# Side-chain swaps in a nanobody against a pyridoxamine 5'-phosphate oxidase family protein

The target, a pyridoxamine 5'-phosphate oxidase family protein from the Rhizobium/Agrobacterium group: MLVREMTHNECLAVLRDGRLARMACAKDSTPYVVPIYYAYSGNRLYAFSMPGKKLDFLRSNPRACLQVDKSRGDHQWVSVIVDAAFRELPQEDPPGEERLHAWSLLSHHFDWWEPGGLKLQPQPQPLRAASRHIFFALDINALSGREARLGEPERVSPQ

The starting nanobody, numbered sequentially rather than by an antibody scheme: QVQLQESGGGLVQAGGSLRLSCAASGTIVRYNITGWYRQAPGKERELVAGIKPDGSTKYADSVKSRFTISRDNAKNTVYLQMNSLKPEDTAVYYCAAPTYRSPTELYWGQGTQVTVSS

Modelled complex:
Amino acid sequence: MLVREMTHNECLAVLRDGRLARMACAKDSTPYVVPIYYAYSGNRLYAFSMPGKKLDFLRSNPRACLQVDKSRGDHQWVSVIVDAAFRELPQEDPPGEERLHAWSLLSHHFDWWEPGGLKLQPQPQPLRAASRHIFFALDINALSGREARLGEPERVSPQ
Amino acid sequence: QVQLQESGGGLVQAGGSLRLSCAASGTIVRYNITGWYRQAPGKERELVAGIKPDGSTKYADSVKSRFTISRDNAKNTVYLQMNSLKPEDTAVYYCAAPTYRSPTELYWGQGTQVTVSS
């Protein structure tokens, strides 16, 4: 197995192809990591989440670290680390252009008509509070990545 | 606020064609998923066809090869072309799209009646 550093463009390709990241955040030196679906565009990752611990942490400390990986089988993989800054998108109605852009990118992943996809129901009564989902951007500050590949068969050095 | 307005329904003889339109406001069809649903009397509402922002489509088995979903981004409108209509296609047809607030909430149009006579 050979492990190498990936180029910036290789890291971007992994981000463009991926949908699932592990997002780490921290508050008062306490780490927290969760899976999150994202969409990549323009040096940013976009996502949405229900209110909860991850958003509480990110609103207190906007520094985030994301990991995206891809297994290629047979001990081959890539792993990209993204250092980013959290930025909440306003929940205005009508939504601003960036929130519409985020929605468009993220909606490519919705399979609301397939078995096991999003549950489809007639629109419920309006919620009394703001939307249950919070949309946000992760502005990318740095990328790095590692790739593991199968190398040539191991060679025993002659003595 | 998102509003969806269906049109193009009516009475048609079996074997005929109709084209339904869903004019959208408050959402941009190029950036959102849009679907057509139908509900026949005494039956549950069912998905007929859907289109995603990337242009990919899905059809119910009962309408494959006869119905075509499409969109016109300049008019912000989604269409359902219905060919070779059968009496069992008689239903109220609804246009639907997810809200910008949540992928699990749908906006619905008021519906348009399609009646296929034998």

All structures and outcomes here were computed, and none comes from a binding measurement.

## Ile28Phe + Gly35Ala

The first variant enlarged two CDR1 residues. Their original contacts were unknown, because the starting design, the initial reference, could not be placed reliably on the target. After both swaps, the binder was predicted to bind about as before. Its position remained uncertain, and neither swap was kept.

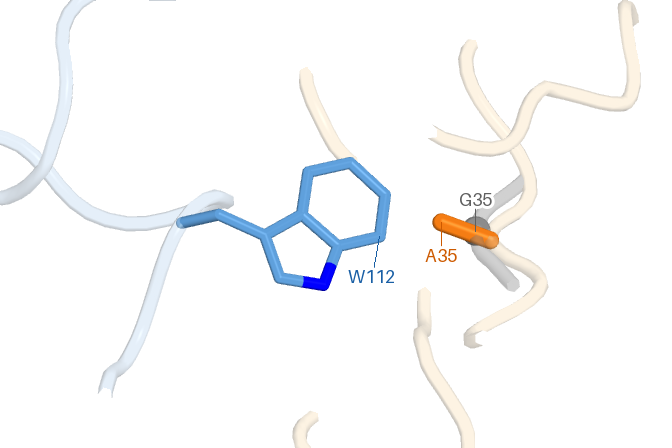
Gly35Ala with the target's Trp112, in close-up colours of gray for the old side chain, orange for the new and blue for the target. Dashes in these pictures mark polar contacts in a single prediction; the text goes by what most predictions agree on, which may be fewer bonds.

## Ile28Asp

This swap put a short acid in place of the same hydrophobic CDR1 residue, whose partners were still unknown. In the prediction, the variant looked like a wash. It too lacked a dependable binding position, and Ile28 stayed.

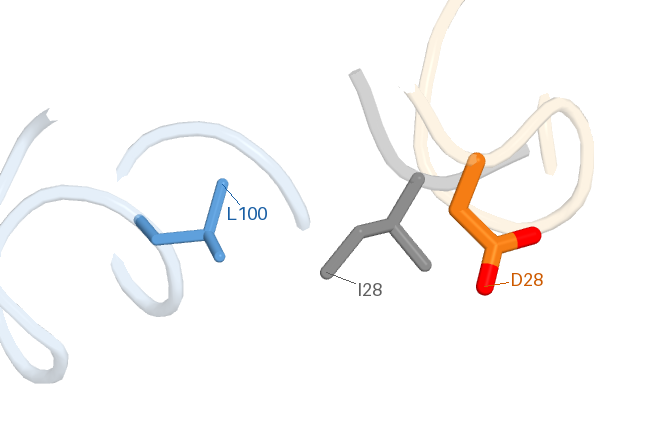
Ile28Asp with the target's Leu100.

## Pro98Arg

Pro98, near the beginning of CDR3 and likewise without assignable contacts, became arginine. With this swap, predicted affinity rose, and the variant became the reference.

The binder now had a credible placement, with Arg98 lying against the target's Trp112 and hydrogen bonding to its backbone. Arginine's long reach and flat, hydrogen-donating tip suit an aromatic surface with exposed carbonyls. Removing proline may also have freed the loop to adopt a better shape.

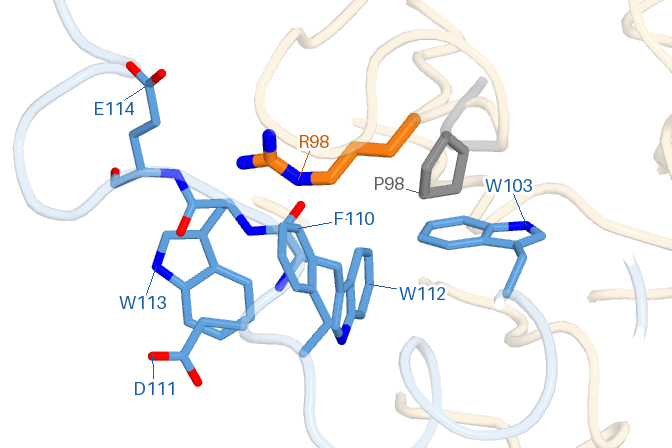
Pro98Arg with the target's Trp103, Phe110, Trp112 and neighbouring residues.

## Arg101Leu

In CDR3, Arg101 formed a salt bridge with the target's Asp93, rested against Leu127 and shared a backbone hydrogen bond with His133. It also sat near the target's like-charged Arg132. Replacing it with leucine neither helped nor hurt modelled binding.

Leu101 only grazed the target from Ala130 to His133. Relief from charge repulsion may have offset the lost attractions. The reference kept Arg101.

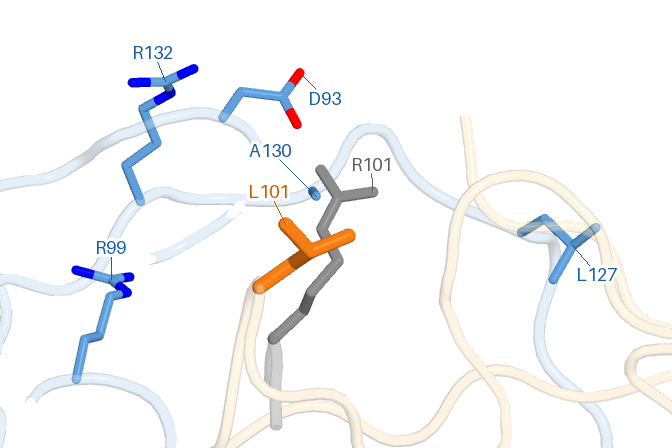
Arg101Leu with the target's Asp93, Leu127 and Arg132.

## Tyr31Ile

Tyr31 in CDR1 leaned on the target's Leu100, while its backbone hydrogen bonded to Trp103. The isoleucine variant underperformed the reference by a large margin in predicted binding and was dropped.

It could no longer be placed reliably, leaving no new contacts to inspect. Hydrophobicity alone was apparently not enough to replace this tyrosine.

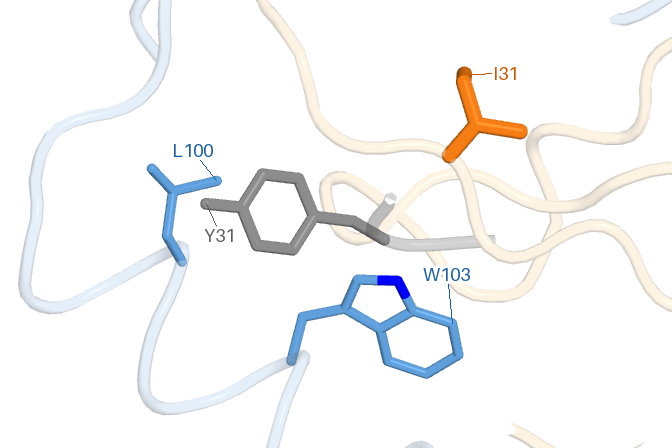
Tyr31Ile with the target's Leu100 and Trp103.

## Leu106Ile

Leu106 in CDR3 made only glancing contact with the target's Leu118. Carrying isoleucine there, the binder was expected to attach about as firmly as the reference.

Ile106 settled against the target's Trp112 and Leu120, but these hydrophobic contacts brought no evident benefit. Leu106 was retained.

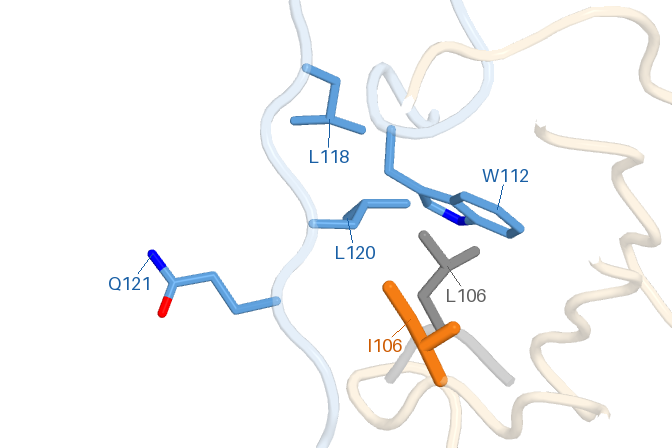
Leu106Ile with the target's Trp112, Leu118 and Leu120.

## Tyr31Thr + Ser102Asp

This variant paired a threonine at CDR1's Tyr31, the partner of target Leu100 and Trp103, with an aspartate at CDR3's Ser102, which brushed target Ser131 and His133. After the swaps, the binder was predicted to bind much as before, and neither was adopted.

Thr31 kept both partners and added the target's Pro95, while Asp102 just reached Ser131. The binder also shifted. Its Tyr37, Asp54 and Tyr100 gained contacts, and its Pro53, Pro103 and Thr104 lost some. These changes may have balanced out, although the contacts did not explain why threonine was tolerated here when isoleucine was not.

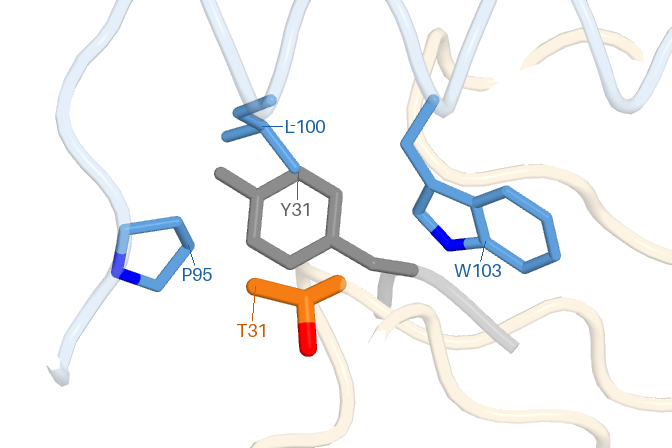
Tyr31Thr with the target's Pro95, Leu100 and Trp103.

## Tyr100Lys + Tyr107Trp

Both swaps altered CDR3 tyrosines. Tyr100 nestled among the target's Pro95, Leu100 and Trp103, and Tyr107 lay against its Gln125. The variant looked like a large step backward in predicted binding and was discarded.

No reliable placement survived. A flexible, charged lysine would plausibly fit poorly where a ring had covered a nonpolar patch, but the bulkier Trp107 could also have been responsible.

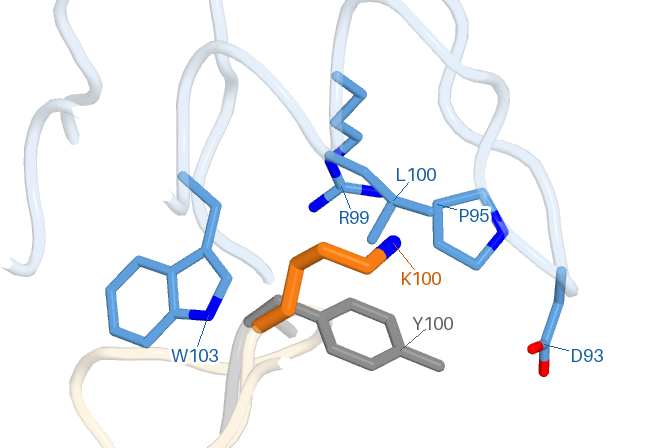
Tyr100Lys, with the variant laid onto the earlier design's pose, near the target's Pro95, Leu100 and Trp103.

## Pro103Thr

The binder's Pro103, in CDR3, sat in a cluster of target rings: Phe48, Trp103, His133 and Phe135. With threonine in its place, predicted affinity fell, so proline stayed.

Thr103 touched the same residues and added a hydrogen bond to the target's His133, while the binder's Thr104 lost its own bond to that histidine. Proline's compact, nonpolar ring probably suited the aromatic cluster better, and it may have held the loop in shape.

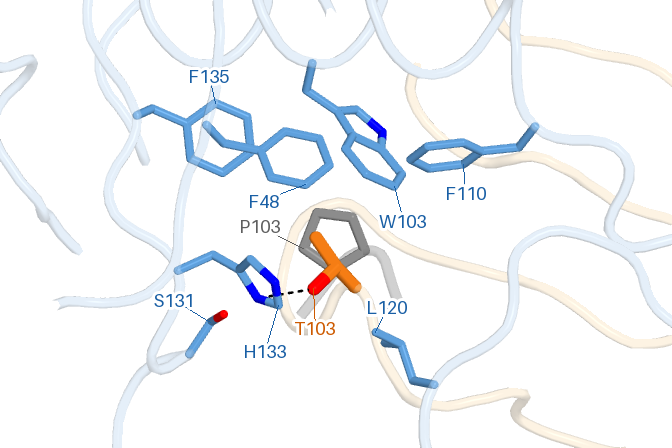
Pro103Thr with the target's Phe48, Trp103, His133 and Phe135.

## Arg101Gln

This swap put a neutral, polar side chain at the CDR3 position that paired with the target's Asp93 and lay near its Arg132. It neither helped nor hurt predicted binding and was not kept.

Gln101 skimmed the target's Ser131, Arg132 and His133, and the binder's Lys58 lost contact with target Trp113. Together with the leucine variant, this suggested that the salt bridge offered little net benefit in these surroundings.

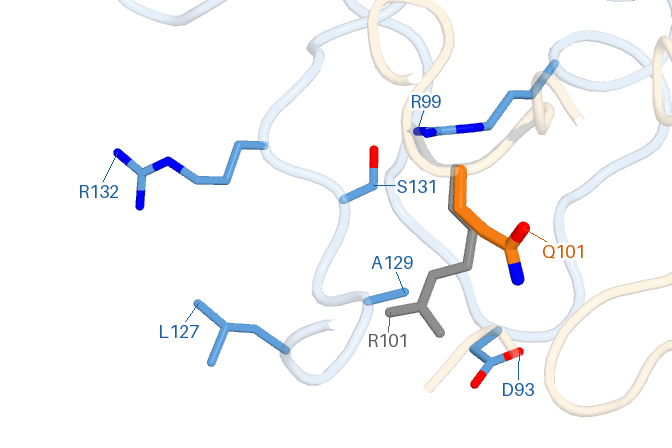
Arg101Gln with the target's Asp93, Leu127 and Arg132.

## Thr34Pro + Lys52Ser

Thr34 in CDR1 grazed the target's Trp112, and Lys52 in CDR2 loosely approached its Ser107, His108 and Phe110. With proline and serine in these places, the binder performed like the reference in the prediction, and the reference stood.

Pro34 made no steady contact, while Ser52 hydrogen bonded to the target's Ser107. The binder's Tyr31 gained target Pro94 and Pro95, and its Pro53 traded Ser107 for Leu100. In CDR3, however, contacts with the target's Phe135 and His133 were lost, perhaps cancelling the gains.

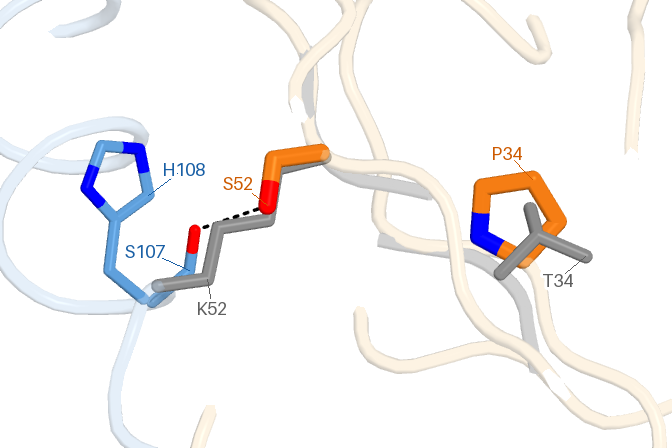
Lys52Ser and Thr34Pro, with the old binder laid onto the new pose, near the target's Ser107 and His108.

## Arg98Pro + Tyr107Asp

These CDR3 swaps restored the original proline at Arg98, which engaged the target's Trp112, and put an acid at Tyr107, which touched its Gln125. Carrying both, the binder was expected to attach less firmly, and they were dropped.

Its placement became uncertain again, as in every earlier design with Pro98. That was consistent with a role for Arg98 in positioning the binder, though Asp107 may have contributed.

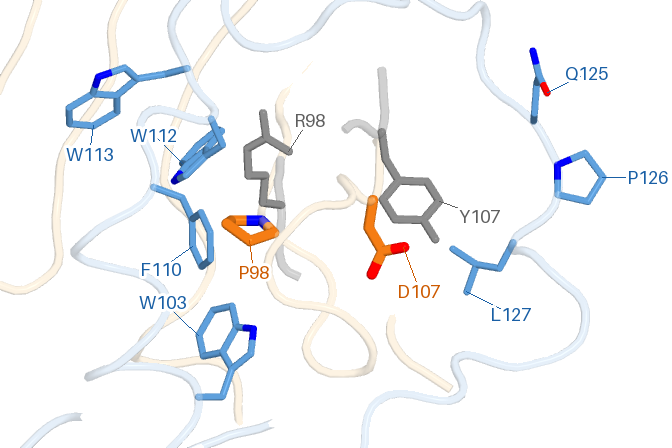
Arg98Pro and Tyr107Asp with the target's Trp103, Phe110, Trp112 and Gln125.

## Lys52Phe

Here a single swap replaced CDR2's Lys52, with its faint contacts to the target's Ser107, His108 and Phe110. After Lys52Phe, the binder was predicted to bind tighter, and this variant became the reference.

Phe52 lay against the target's Ser107 and His108. A broad, neutral ring probably covered this helical surface better than a mobile lysine or a small serine. Elsewhere, the binder's Tyr31 gained target Pro94 and Pro95, and its Pro53 gained Trp103. Its Lys58 lost target Trp113, and its Pro103 lost Phe135.

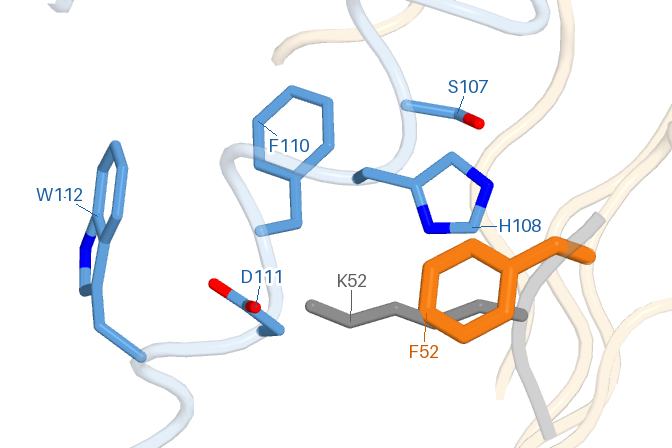
Lys52Phe with the target's Ser107, His108 and Phe110.

## Tyr31Gln

In the new reference, CDR1's Tyr31 spanned the target's Pro94, Pro95 and Leu100 and still made its backbone hydrogen bond to Trp103. The glutamine variant looked like a step backward in modelled binding, so tyrosine stayed.

Gln31 kept all of these except Pro94. The binder's Asp54 gained a backbone hydrogen bond to target Ser104, and its framework Trp108 moved from target Leu120 to Pro122. Losing a ring against the prolines may have mattered, though the earlier threonine variant showed that a ring was not always required.

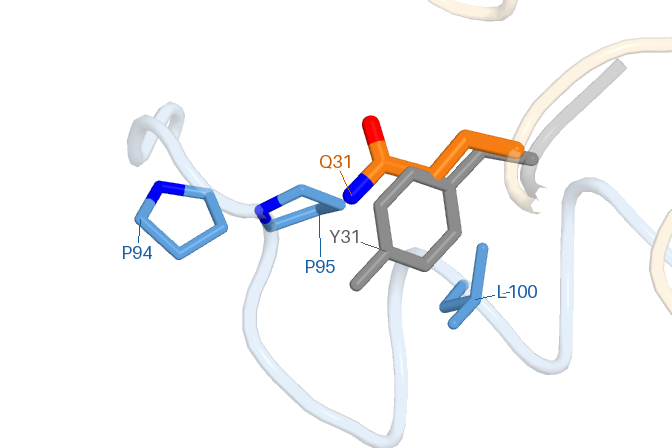
Tyr31Gln with the target's Pro94, Pro95 and Leu100.

## Ile33Pro + Phe52Tyr

Ile33 in CDR1 touched the target's Trp103, Ser107, Phe110 and Trp113, while Phe52 in CDR2 covered its Ser107 and His108. With proline and tyrosine in their places, predicted affinity rose, and both were carried into a new reference.

Pro33 kept only the target's Trp103 and Ser107, and Tyr52 had the same partners as phenylalanine. The binder shifted, gaining hydrogen bonds from Asn32 to target Trp103 and from the Asp54 backbone to target Ser104. Its Pro53 moved from target Trp103 to Leu100, while its Asp54 lost His108 and its Trp108 lost Leu120. A stiffer CDR1 may have favored this seating, but neither swap was tested alone, so the credit belonged to the pair.

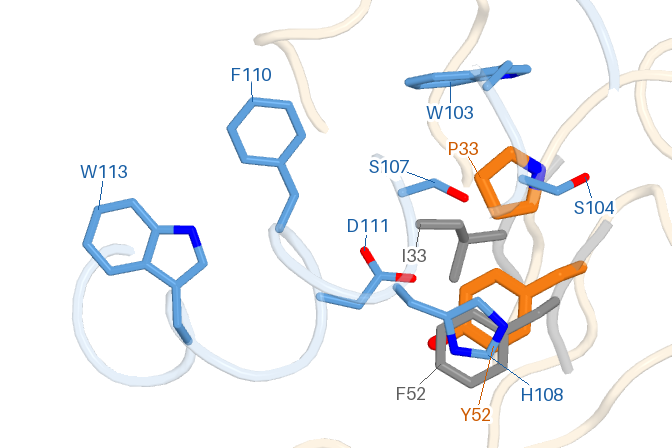
Ile33Pro and Phe52Tyr with the target's Trp103, Ser107, His108, Phe110 and Trp113.

## Tyr31Val + Pro103Trp

This variant shrank CDR1's Tyr31, which lay across the target's Pro94, Pro95 and Leu100. It also enlarged CDR3's Pro103, seated among the target's Phe48, Trp103, His133 and Phe135. Together the swaps severely hurt predicted binding and were not kept.

Val31 lost the target's Pro94, and the binder's new Trp103 only brushed target His133. The binder shifted, picking up target Trp112, Trp113 and Leu120, but its Pro53, Arg98 and Tyr100 each lost a contact. Tryptophan was probably too large for the proline's niche. However, single swaps at both positions had already lowered predicted binding, so either could have contributed.

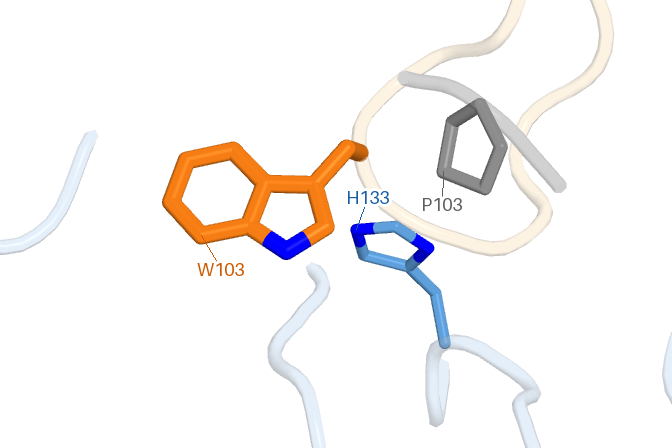
Pro103Trp, with the old binder laid onto the new pose, near the target's His133.

## What this target wants from a binder

The best design carried Pro33, Tyr52 and Arg98. It was predicted to bind far better than the start, with moderate confidence in its modelled interface.

Its sequence: QVQLQESGGGLVQAGGSLRLSCAASGTIVRYNPTGWYRQAPGKERELVAGIYPDGSTKYADSVKSRFTISRDNAKNTVYLQMNSLKPEDTAVYYCAARTYRSPTELYWGQGTQVTVSS

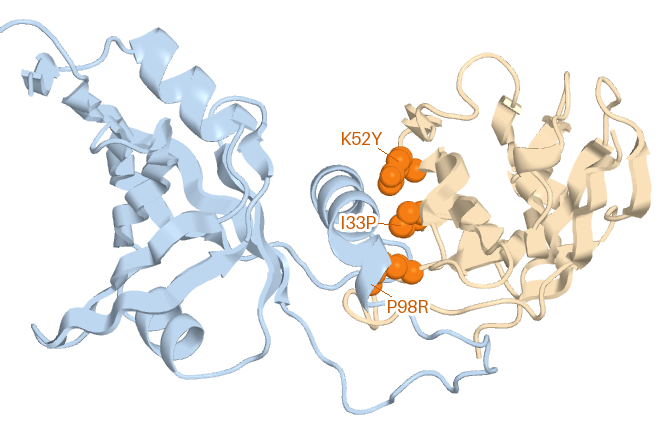
The whole final complex, with the target pale blue, the binder pale orange and side chains that differ from the start as orange spheres.

The predictions favor a binder gathered around the target's helical Trp103, which all of binder residues 31 to 33, Arg98, Tyr100 and Pro103 contacted. At binder position 98 they favor arginine over proline, its side chain finally resting on target Trp103 and Phe110. At position 52 they favor an aromatic ring over target Ser107 and His108, with Tyr52 and Pro33 supported as a pair.

Binder position 103 appears to need a compact, nonpolar residue such as proline, facing target Phe48, His133 and Phe135. Tyrosine is the safest choice at position 31, against target Pro94, Pro95 and Leu100. It is also worth keeping at position 100, beside target Pro95 and Asp93, though that position was never changed alone.

The predictions argue against isoleucine or glutamine at binder position 31, threonine at 103, and the pairs Tyr31Val + Pro103Trp, Tyr100Lys + Tyr107Trp and Arg98Pro + Tyr107Asp. Binder positions 101 and 106 were more forgiving. Their salt bridge and extra hydrophobic contacts made little predicted difference, so added contacts alone are a poor reason to keep a swap.